# Mutational analysis of a nanobody designed against thioredoxin

The target was thioredoxin from the Bacteroidota/Chlorobiota group.

Target sequence: MSTDIKTKSFSEVIKGETPVLVDFYADWCAPCRMMPPILKELKQRMGDDLNIIKIDTEKNPDVAIRYQVRGIPNLILFKNGQVLWQQAGVVPAAQLESVIRQKLSEHE

Starting nanobody, numbered sequentially rather than by an antibody scheme: QLQLVESGGGLVQAGGSMRLSCAASGSISSSLMGWHRQAPGKQRELVAAIYYGATIYDDSVKGRFTISRDNTKNTVYLQMNSLKVEDTAVYYCARFRLTGNKVDYWGQGTQVTVSS

Modelled complex:
């Protein structure tokens, strides 16, 4: 589920026990526009096993720099405040689910 | 080097339908493919894109246009229904990079003219 985090600190969001996939994007980024339907399908596949949020890199350059976001869309999987996986570029929902479940099992 | 060749354009009356095809010289099954258009005096703008099962559309064409592809024929389609005069443009097939703002390859374009 994509959520607006304007009223909540990024640091708080990524520290939860439930894994969080973060989609770093910008409005000018054409391939970023493919991510909303992909993330909707991913959320349907994974349900409560995953939280999904989106971060506008132009409004949050400090977060983008901190996590070395060097191409958008940029996808980062967090659990307990730790980066478990990061990849630049659009990724299909089935491939995202597969890599996320693999990374979660490796870090249990 | 990927080549993209559009076809199917022409003259159509407002309210009509038309299907554009984009034949690729190689596999597009793992590619982000899309259609852009450029009306006279305007900049080229995204119309629709497809990547695996995901599709997106510009708001001006949503509900009227459908992008699809046939990976066995390496072809992308744009079905255009309920055409309006403002849809008049040269339509370009493109392959996007998966990051950033760049198009890797453009087709030569096909003219669509919608008469009232």
């Amino acid at each position: 589920m994509s959520t607006d985090i304007k009223t909540k600190s990024f640091s708080e969001v990524i520290k939860g026990e439930t894994p969080v996939l973060v989609d770093f994007y910008a409005d000018w980024c054409a391939p970023c526009r493919m991510m909303p339907p992909i993330l909707k399908e991913l959320k349907q596949r994974m349900g409560d096993d995953l939280n999904i949020i989106k971060i506008d890199t132009e409004k949050n350059p400090d977060v983008a720099i901190r996590y070395q976001v060097r191409g958008i869309p940029n996808l980062i999987l967090f659990k307990n405040g730790q980066v478990l996986w990061q990849q630049a570029g659009v990724v299909p929902a089935a491939q995202l689910e597969s890599v996320i479940r693999q990374k979660l099992s490796e870090h249990e | 080097q990927l080549q993209l060749v559009e076809s199917g354009g022409g003259l159509v009356q407002a309210g009509g339908s038309m299907r554009l095809s984009c034949a690729a010289s190689g596999s597009i099954s793992s590619s982000l493919m899309g259609w852009h258009r450029q009306a006279p005096g305007k900049q080229r703008e995204l119309v629709a894109a497809i990547y695996y099962g995901a599709t997106i559309y510009d708001d001006s064409v949503k509900g009227r246009f459908t992008i699809s592809r046939d990976n066995t024929k390496n072809t992308v389609y744009l079905q255009m229904n309920s055409l309006k005069v403002e849809d008049t443009a040269v339509y370009y097939c493109a392959r996007f990079r998966l990051t950033g703002n760049k198009v890797d390859y453009w087709g030569q374009g096909t003219q669509v003219t919608v008469s009232s």

All structures and binding effects described here were computed, and only experiments could confirm them.

## 1. Y51I and Y57Q

The first step combined Y51I and Y57Q in CDR2 and gave a predicted loss. Binder Tyr51 had rested against target Val90, Val91 and Pro92 and hydrogen-bonded to the Val90 backbone, whereas binder Tyr57 only grazed target Arg33. The variant could not be placed reliably. Losing Tyr51 seemed the likelier cause, although the mutations were not separated.

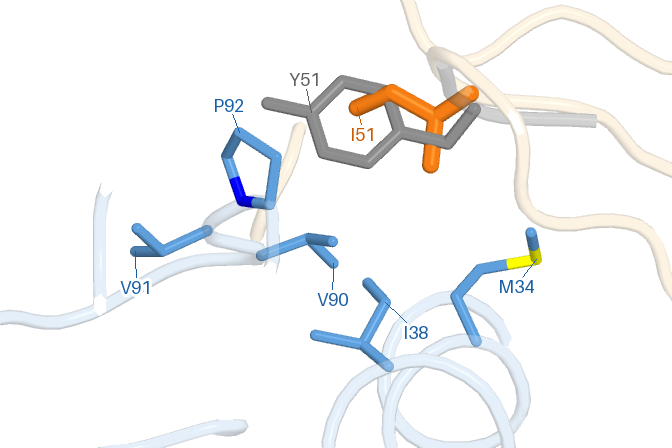
Y51I near target Val90, Val91 and Pro92, with the old side chain in gray, the new one in orange and target residues in blue. Here and below, any dashes link polar atoms that lie close in one sampled model; the text counts only contacts that most of the models share.

## 2. N101Y

N101Y in CDR3 produced a large predicted loss against the baseline, still the starting design. Binder Asn101 had leaned on target Trp28, and with tyrosine there, no dependable binding mode emerged. The space beside this tryptophan may have been too tight for a second aromatic ring.

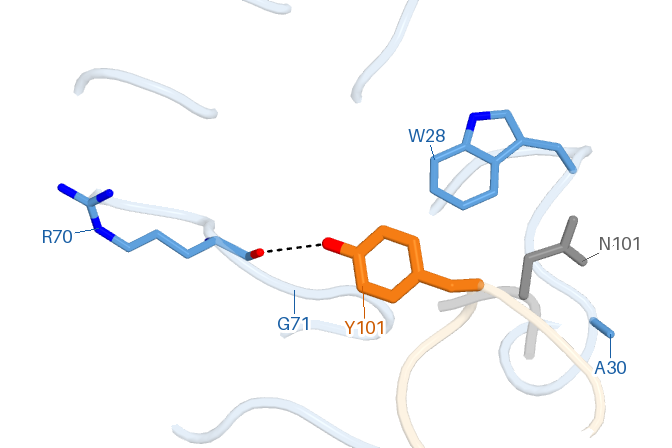
N101Y beside target Trp28, Ala30, Arg70 and Gly71.

## 3. Y52E, A54V and G100V

A predicted loss followed Y52E and A54V in CDR2 together with G100V in CDR3. Binder Tyr52 had covered target Pro92, binder Ala54 had met target Pro37 and Ile38, and binder Gly100 had shared a backbone hydrogen bond with target Ile72. The new complex was uncertain. Either a charge beside the proline or branching at the two small positions could have been responsible.

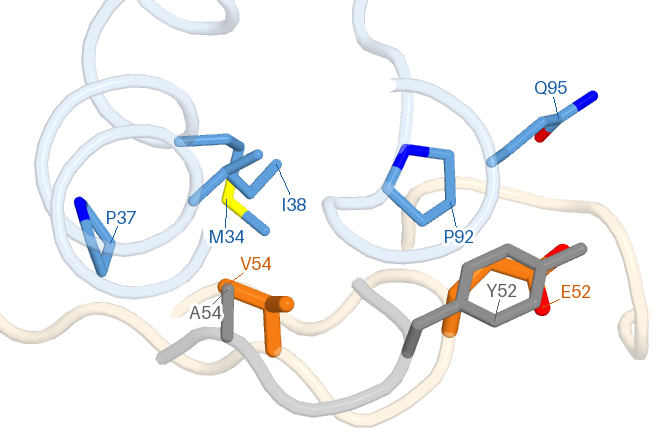
A54V and Y52E with target Pro37, Ile38 and Pro92.

## 4. N101D

N101D left predicted binding essentially unchanged and was not retained. Binder Asp101 lay against target Trp28 as the asparagine had. The two side chains have nearly the same shape, so the contrast with tyrosine suggested that size mattered more here than charge.

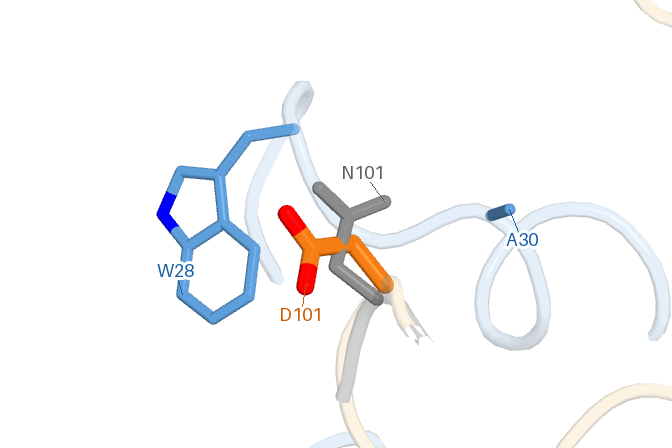
N101D next to target Trp28 and Ala30.

## 5. T99S

The CDR3 mutation T99S was predicted to be neutral, and the baseline stood. Binder Thr99 had packed against target Ile72 and Ala88, while serine, lacking the methyl group, only brushed target Pro31, Ile72, Pro73 and Gly89. Binder Ala54 also lost its contact with target Ile38. This packing apparently contributed little.

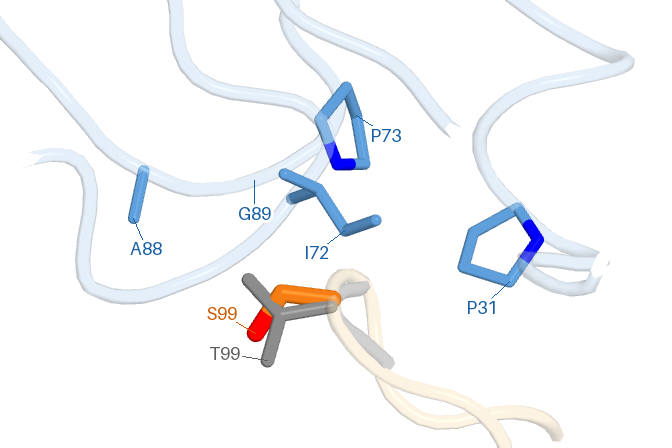
T99S among target Pro31, Ile72, Pro73, Ala88 and Gly89.

## 6. Y51A

On its own, Y51A caused a large predicted loss. Alanine removed both the ring that had covered target Val90, Val91 and Pro92 and the hydroxyl available for hydrogen bonding, and the nanobody had no well-defined position on the target. This step showed that the side chain mattered in the model, without distinguishing ring from hydroxyl.

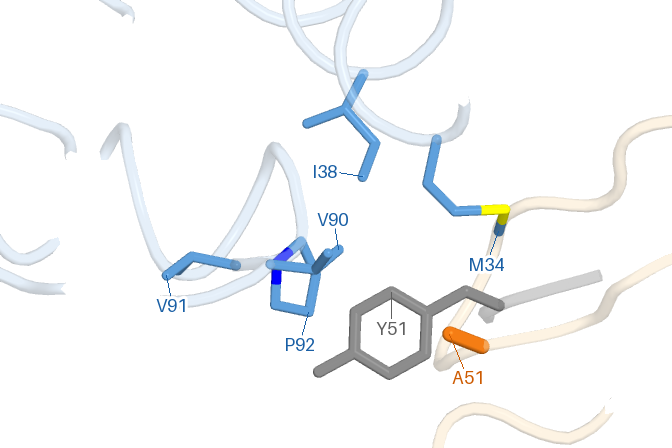
Y51A facing target Met34, Ile38, Val90, Val91 and Pro92.

## 7. L32N, Y51F and Y57T

Combining L32N in CDR1 with Y51F and Y57T led to a large predicted loss. Binder Leu32 had sat against target Pro31 and Met34, and the variant yielded no reliable complex. A polar amide would plausibly suit that nonpolar patch poorly. However, the binder also lost the hydroxyl at position 51 and the ring at 57, so no single mutation could be blamed.

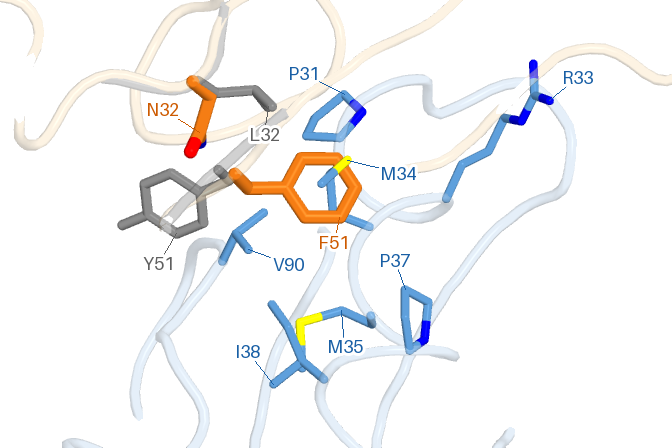
Y51F and L32N, with the variant laid onto the earlier design's pose, near target Pro31, Met34, Ile38 and Val90.

## 8. G100F

G100F resulted in a large predicted loss. Binder Gly100 had brought CDR3 close enough to pair with the backbone of target Ile72, but the phenylalanine variant could not be positioned with confidence. Glycine takes little room and allows unusual backbone angles, and either property may have helped the loop fit.

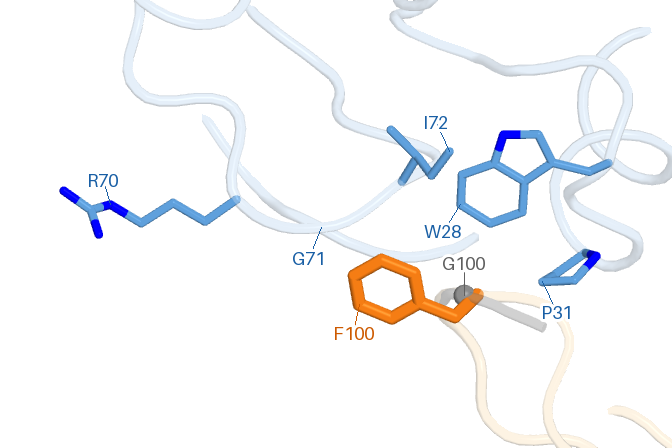
G100F near target Trp28, Pro31, Gly71 and Ile72.

## 9. Y52R

The single CDR2 mutation Y52R brought a large predicted loss. Binder Tyr52 had lain against target Pro92, and the arginine variant's placement was unresolved. Aromatic faces stack well on proline rings, an interaction that a flexible, charged side chain probably could not replace.

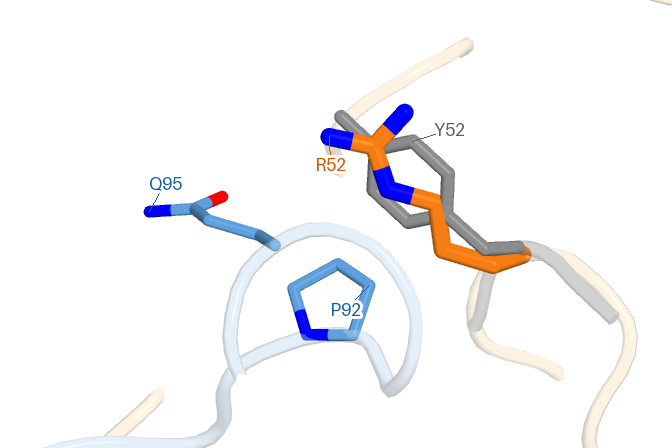
Y52R alongside target Pro92 and Gln95.

## 10. L32F, Y52T and R97I

This step changed all three CDRs, through L32F, Y52T and R97I, and the predicted loss was large. Binder Leu32 had contacted target Pro31 and Met34, binder Tyr52 had contacted target Pro92, and binder Arg97 had scarcely reached target Pro31. No trustworthy arrangement was found for the variant. Removing the ring at 52 was a plausible contributor, given step 9, but the other mutations could also have hurt.

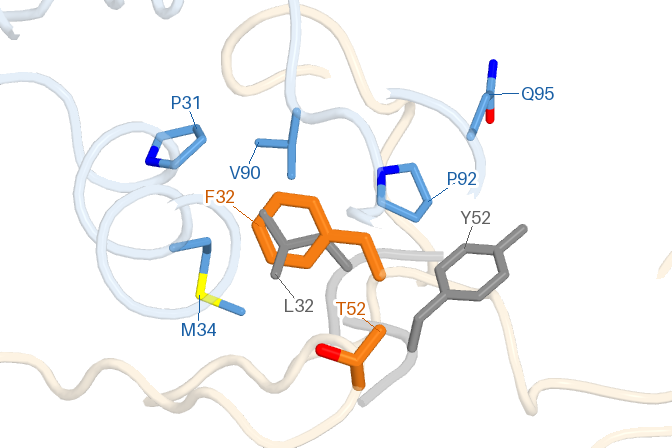
L32F and Y52T with target Pro31, Met34, Val90 and Pro92.

## 11. S30N, Y51F and N101D

Together, S30N, Y51F and N101D gave a predicted gain, and all three entered the baseline. Binder Phe51 gave up the hydrogen bond to target Val90 but kept the packing on Val90, Val91 and Pro92 and also reached target Ile38. Binder Asp101 lightly touched target Trp28, Ala30 and Pro31, while CDR1 position 30 made no persistent contact before or after.

The hydroxyl at 51 was thus dispensable in this combination, suggesting that the ring was what suited the nonpolar surface. The gain could not be assigned to one mutation, although N101D alone had been neutral.

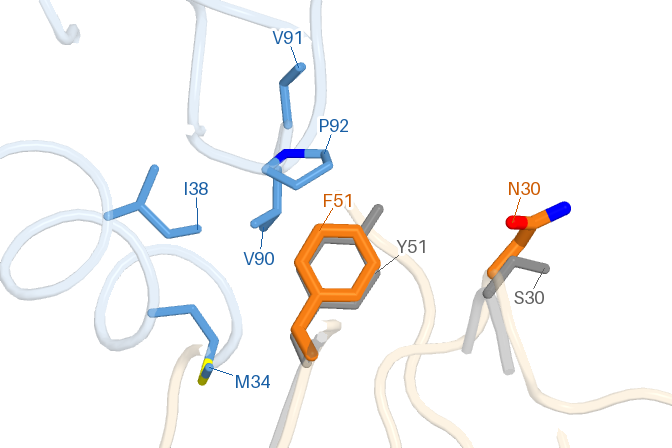
Y51F and S30N, shown with target Ile38, Val90, Val91 and Pro92.

## 12. Y57R and T99Q

Adding Y57R and T99Q produced a predicted gain, and both were carried forward. Binder Arg57, like the tyrosine, only skimmed target Arg33. Binder Gln99 exchanged threonine's packing on target Ile72 and Ala88 for light contacts spread over those residues and target Pro31, Gly71, Pro73 and Gly89. The longer side chain may have followed this surface better, but the contacts did not clearly explain the gain.

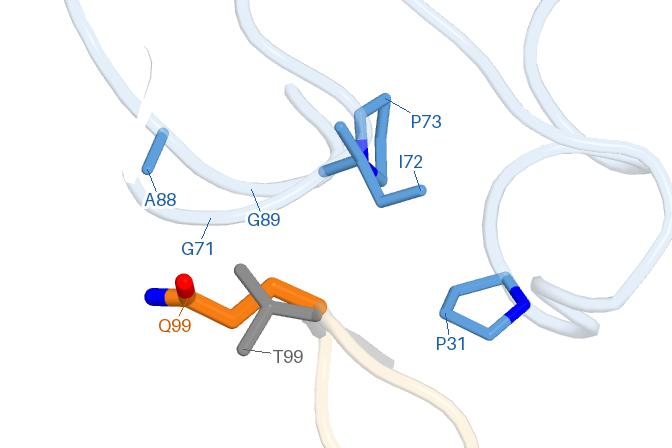
T99Q among target Gly71, Ile72, Pro73, Ala88 and Gly89.

## 13. L32F, R57G and G100A

Against the new baseline, L32F, R57G and G100A caused a large predicted loss. The mutations enlarged the binder residue facing target Pro31 and Met34, removed a side chain near target Arg33, and added a methyl group where CDR3 paired with target Ile72. The resulting binding mode was uncertain. Crowding at binder position 32 or 100 was a reasonable inference, though neither was isolated.

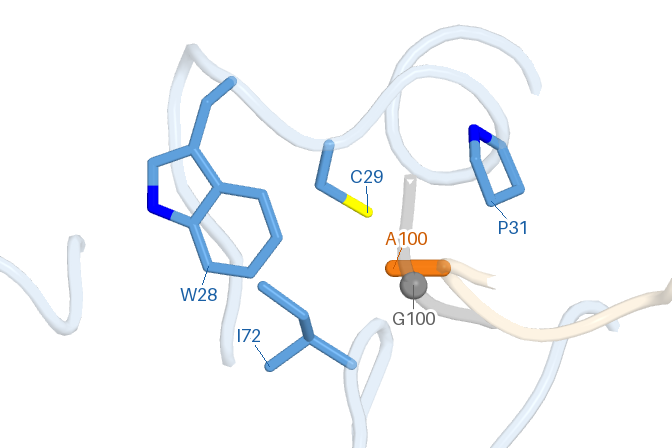
G100A close to target Trp28, Cys29, Pro31 and Ile72.

## 14. Q99F, G100Y and D101N

Three adjacent CDR3 mutations, Q99F, G100Y and D101N, gave a large predicted loss. In the baseline, this segment hydrogen-bonded to target Ile72 and rested on target Trp28, but the variant could not be placed dependably. Because asparagine and aspartate had been interchangeable at 101 in step 4, the two new aromatic rings were the more likely cause.

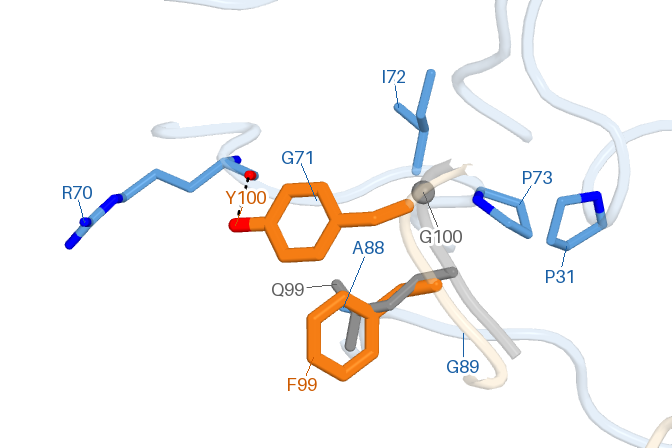
G100Y and Q99F near target Pro31, Gly71, Ile72 and Ala88.

## 15. I56A and G100Y

Pairing I56A in CDR2 with G100Y led to a large predicted loss. Binder Ile56 had spanned Arg33, Met34 and Pro37 on a helical part of the target, whereas alanine reached only Arg33. Binder Tyr100 kept the backbone hydrogen bond to target Ile72 and lay against target Gly71, so a large residue did not necessarily break that bond. Reduced helix coverage, strain in CDR3 or both may have accounted for the loss.

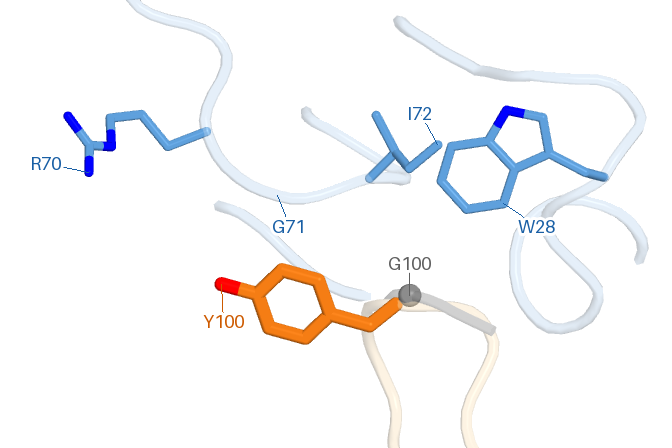
G100Y beside target Trp28, Arg70, Gly71 and Ile72.

## 16. R57Y

The reversion R57Y made no appreciable difference to predicted binding, and the baseline kept arginine. Binder Arg57 had marginal contact with target Arg33, and the restored tyrosine had no steady partner. This indifference pointed to T99Q as the likelier source of the gain in step 12.

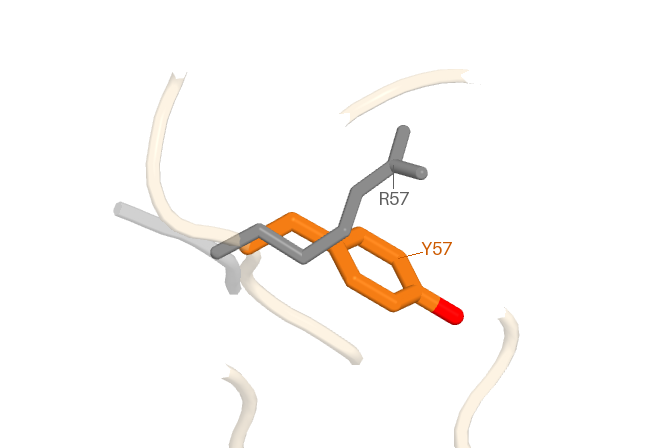
R57Y, with no target residue near enough to be drawn.

## 17. F96L

F96L in CDR3 yielded a predicted gain and joined the baseline. Binder Phe96 had pressed against target Ala30, which the leucine only just reached. The lighter contact did not itself explain the result. A smaller nonpolar residue may have let the neighboring loop settle more comfortably.

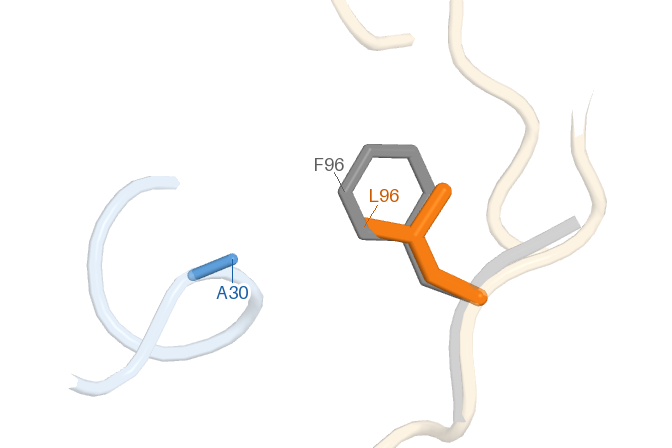
F96L opposite target Ala30.

## 18. L32I

A predicted loss accompanied L32I, which was not kept. Binder Ile32 retained the contacts with target Pro31 and Met34 and added target Val90. Elsewhere, binder framework residue Leu46 picked up packing on target Arg33, as did binder Phe51 on target Ile38, but binder Leu98 no longer packed against target Val90. Branching nearer the backbone may have disturbed the fit of CDR3, and the added contacts did not compensate.

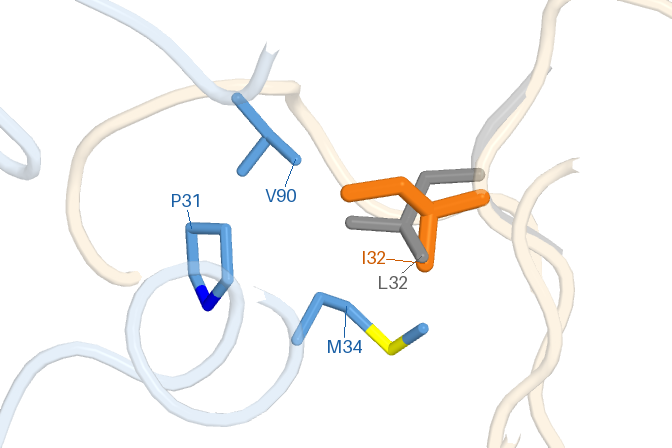
L32I with target Pro31, Met34 and Val90.

## 19. L32W

With L32W, the predicted loss was large, and leucine stayed. Binder Leu32 had fitted against target Pro31 and Met34, whereas the tryptophan variant had no convincing bound position. The indole was probably too bulky. Every replacement tried here, alone or in combination, had fared worse, consistent with a site sensitive to shape.

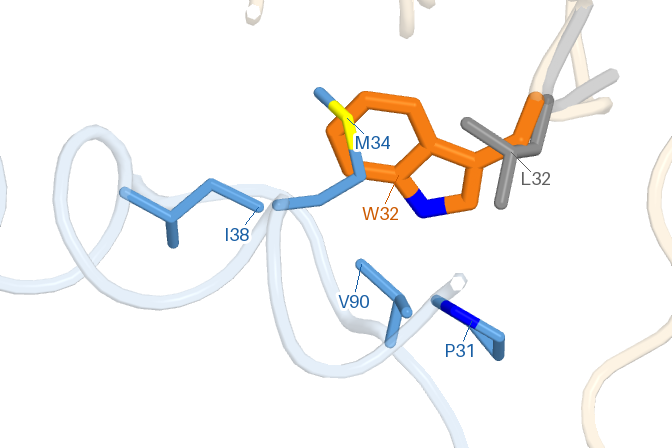
L32W, with the variant laid onto the earlier design's pose, near target Pro31, Met34, Ile38 and Val90.

## Final design and predicted preferences

The best design was the baseline set in step 17, carrying S30N, Y51F, Y57R, F96L, T99Q and N101D. It showed a large predicted gain over the start, and its interface was modelled with confidence.

Final sequence: QLQLVESGGGLVQAGGSMRLSCAASGSISNSLMGWHRQAPGKQRELVAAIFYGATIRDDSVKGRFTISRDNTKNTVYLQMNSLKVEDTAVYYCARLRLQGDKVDYWGQGTQVTVSS

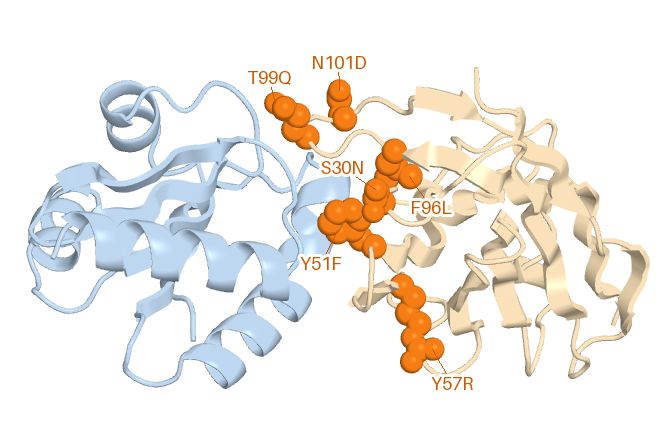
The whole final complex, with the target in pale blue, the binder in pale orange and side chains that differ from the start as orange spheres.

The predictions favored closely fitted, largely nonpolar side chains over two target surfaces. On the helical surface, binder Leu32 met target Pro31 and Met34, binder Ile56 spanned target Arg33, Met34 and Pro37, and the small binder Ala54 met target Pro37. On the target loop from Val90 to Pro92, aromatic rings were preferred at binder positions 51 and 52, with no need for a hydroxyl at 51.

In CDR3, the favored design kept backbone hydrogen bonds from binder Leu98 to target Val90 and from binder Gly100 to target Ile72. A compact asparagine or aspartate at binder position 101 suited target Trp28, and leucine was preferred to phenylalanine at 96. Binder position 99 accepted several polar residues, with glutamine probably best, and 57 took tyrosine or arginine about equally.

The predictions argued against replacing binder Leu32, removing the ring at 51 or 52, and putting bulky residues at 100 or 101. Shortening binder Ile56 and adding even small side chains at 100 also appeared unfavorable, although those changes were tested only alongside others.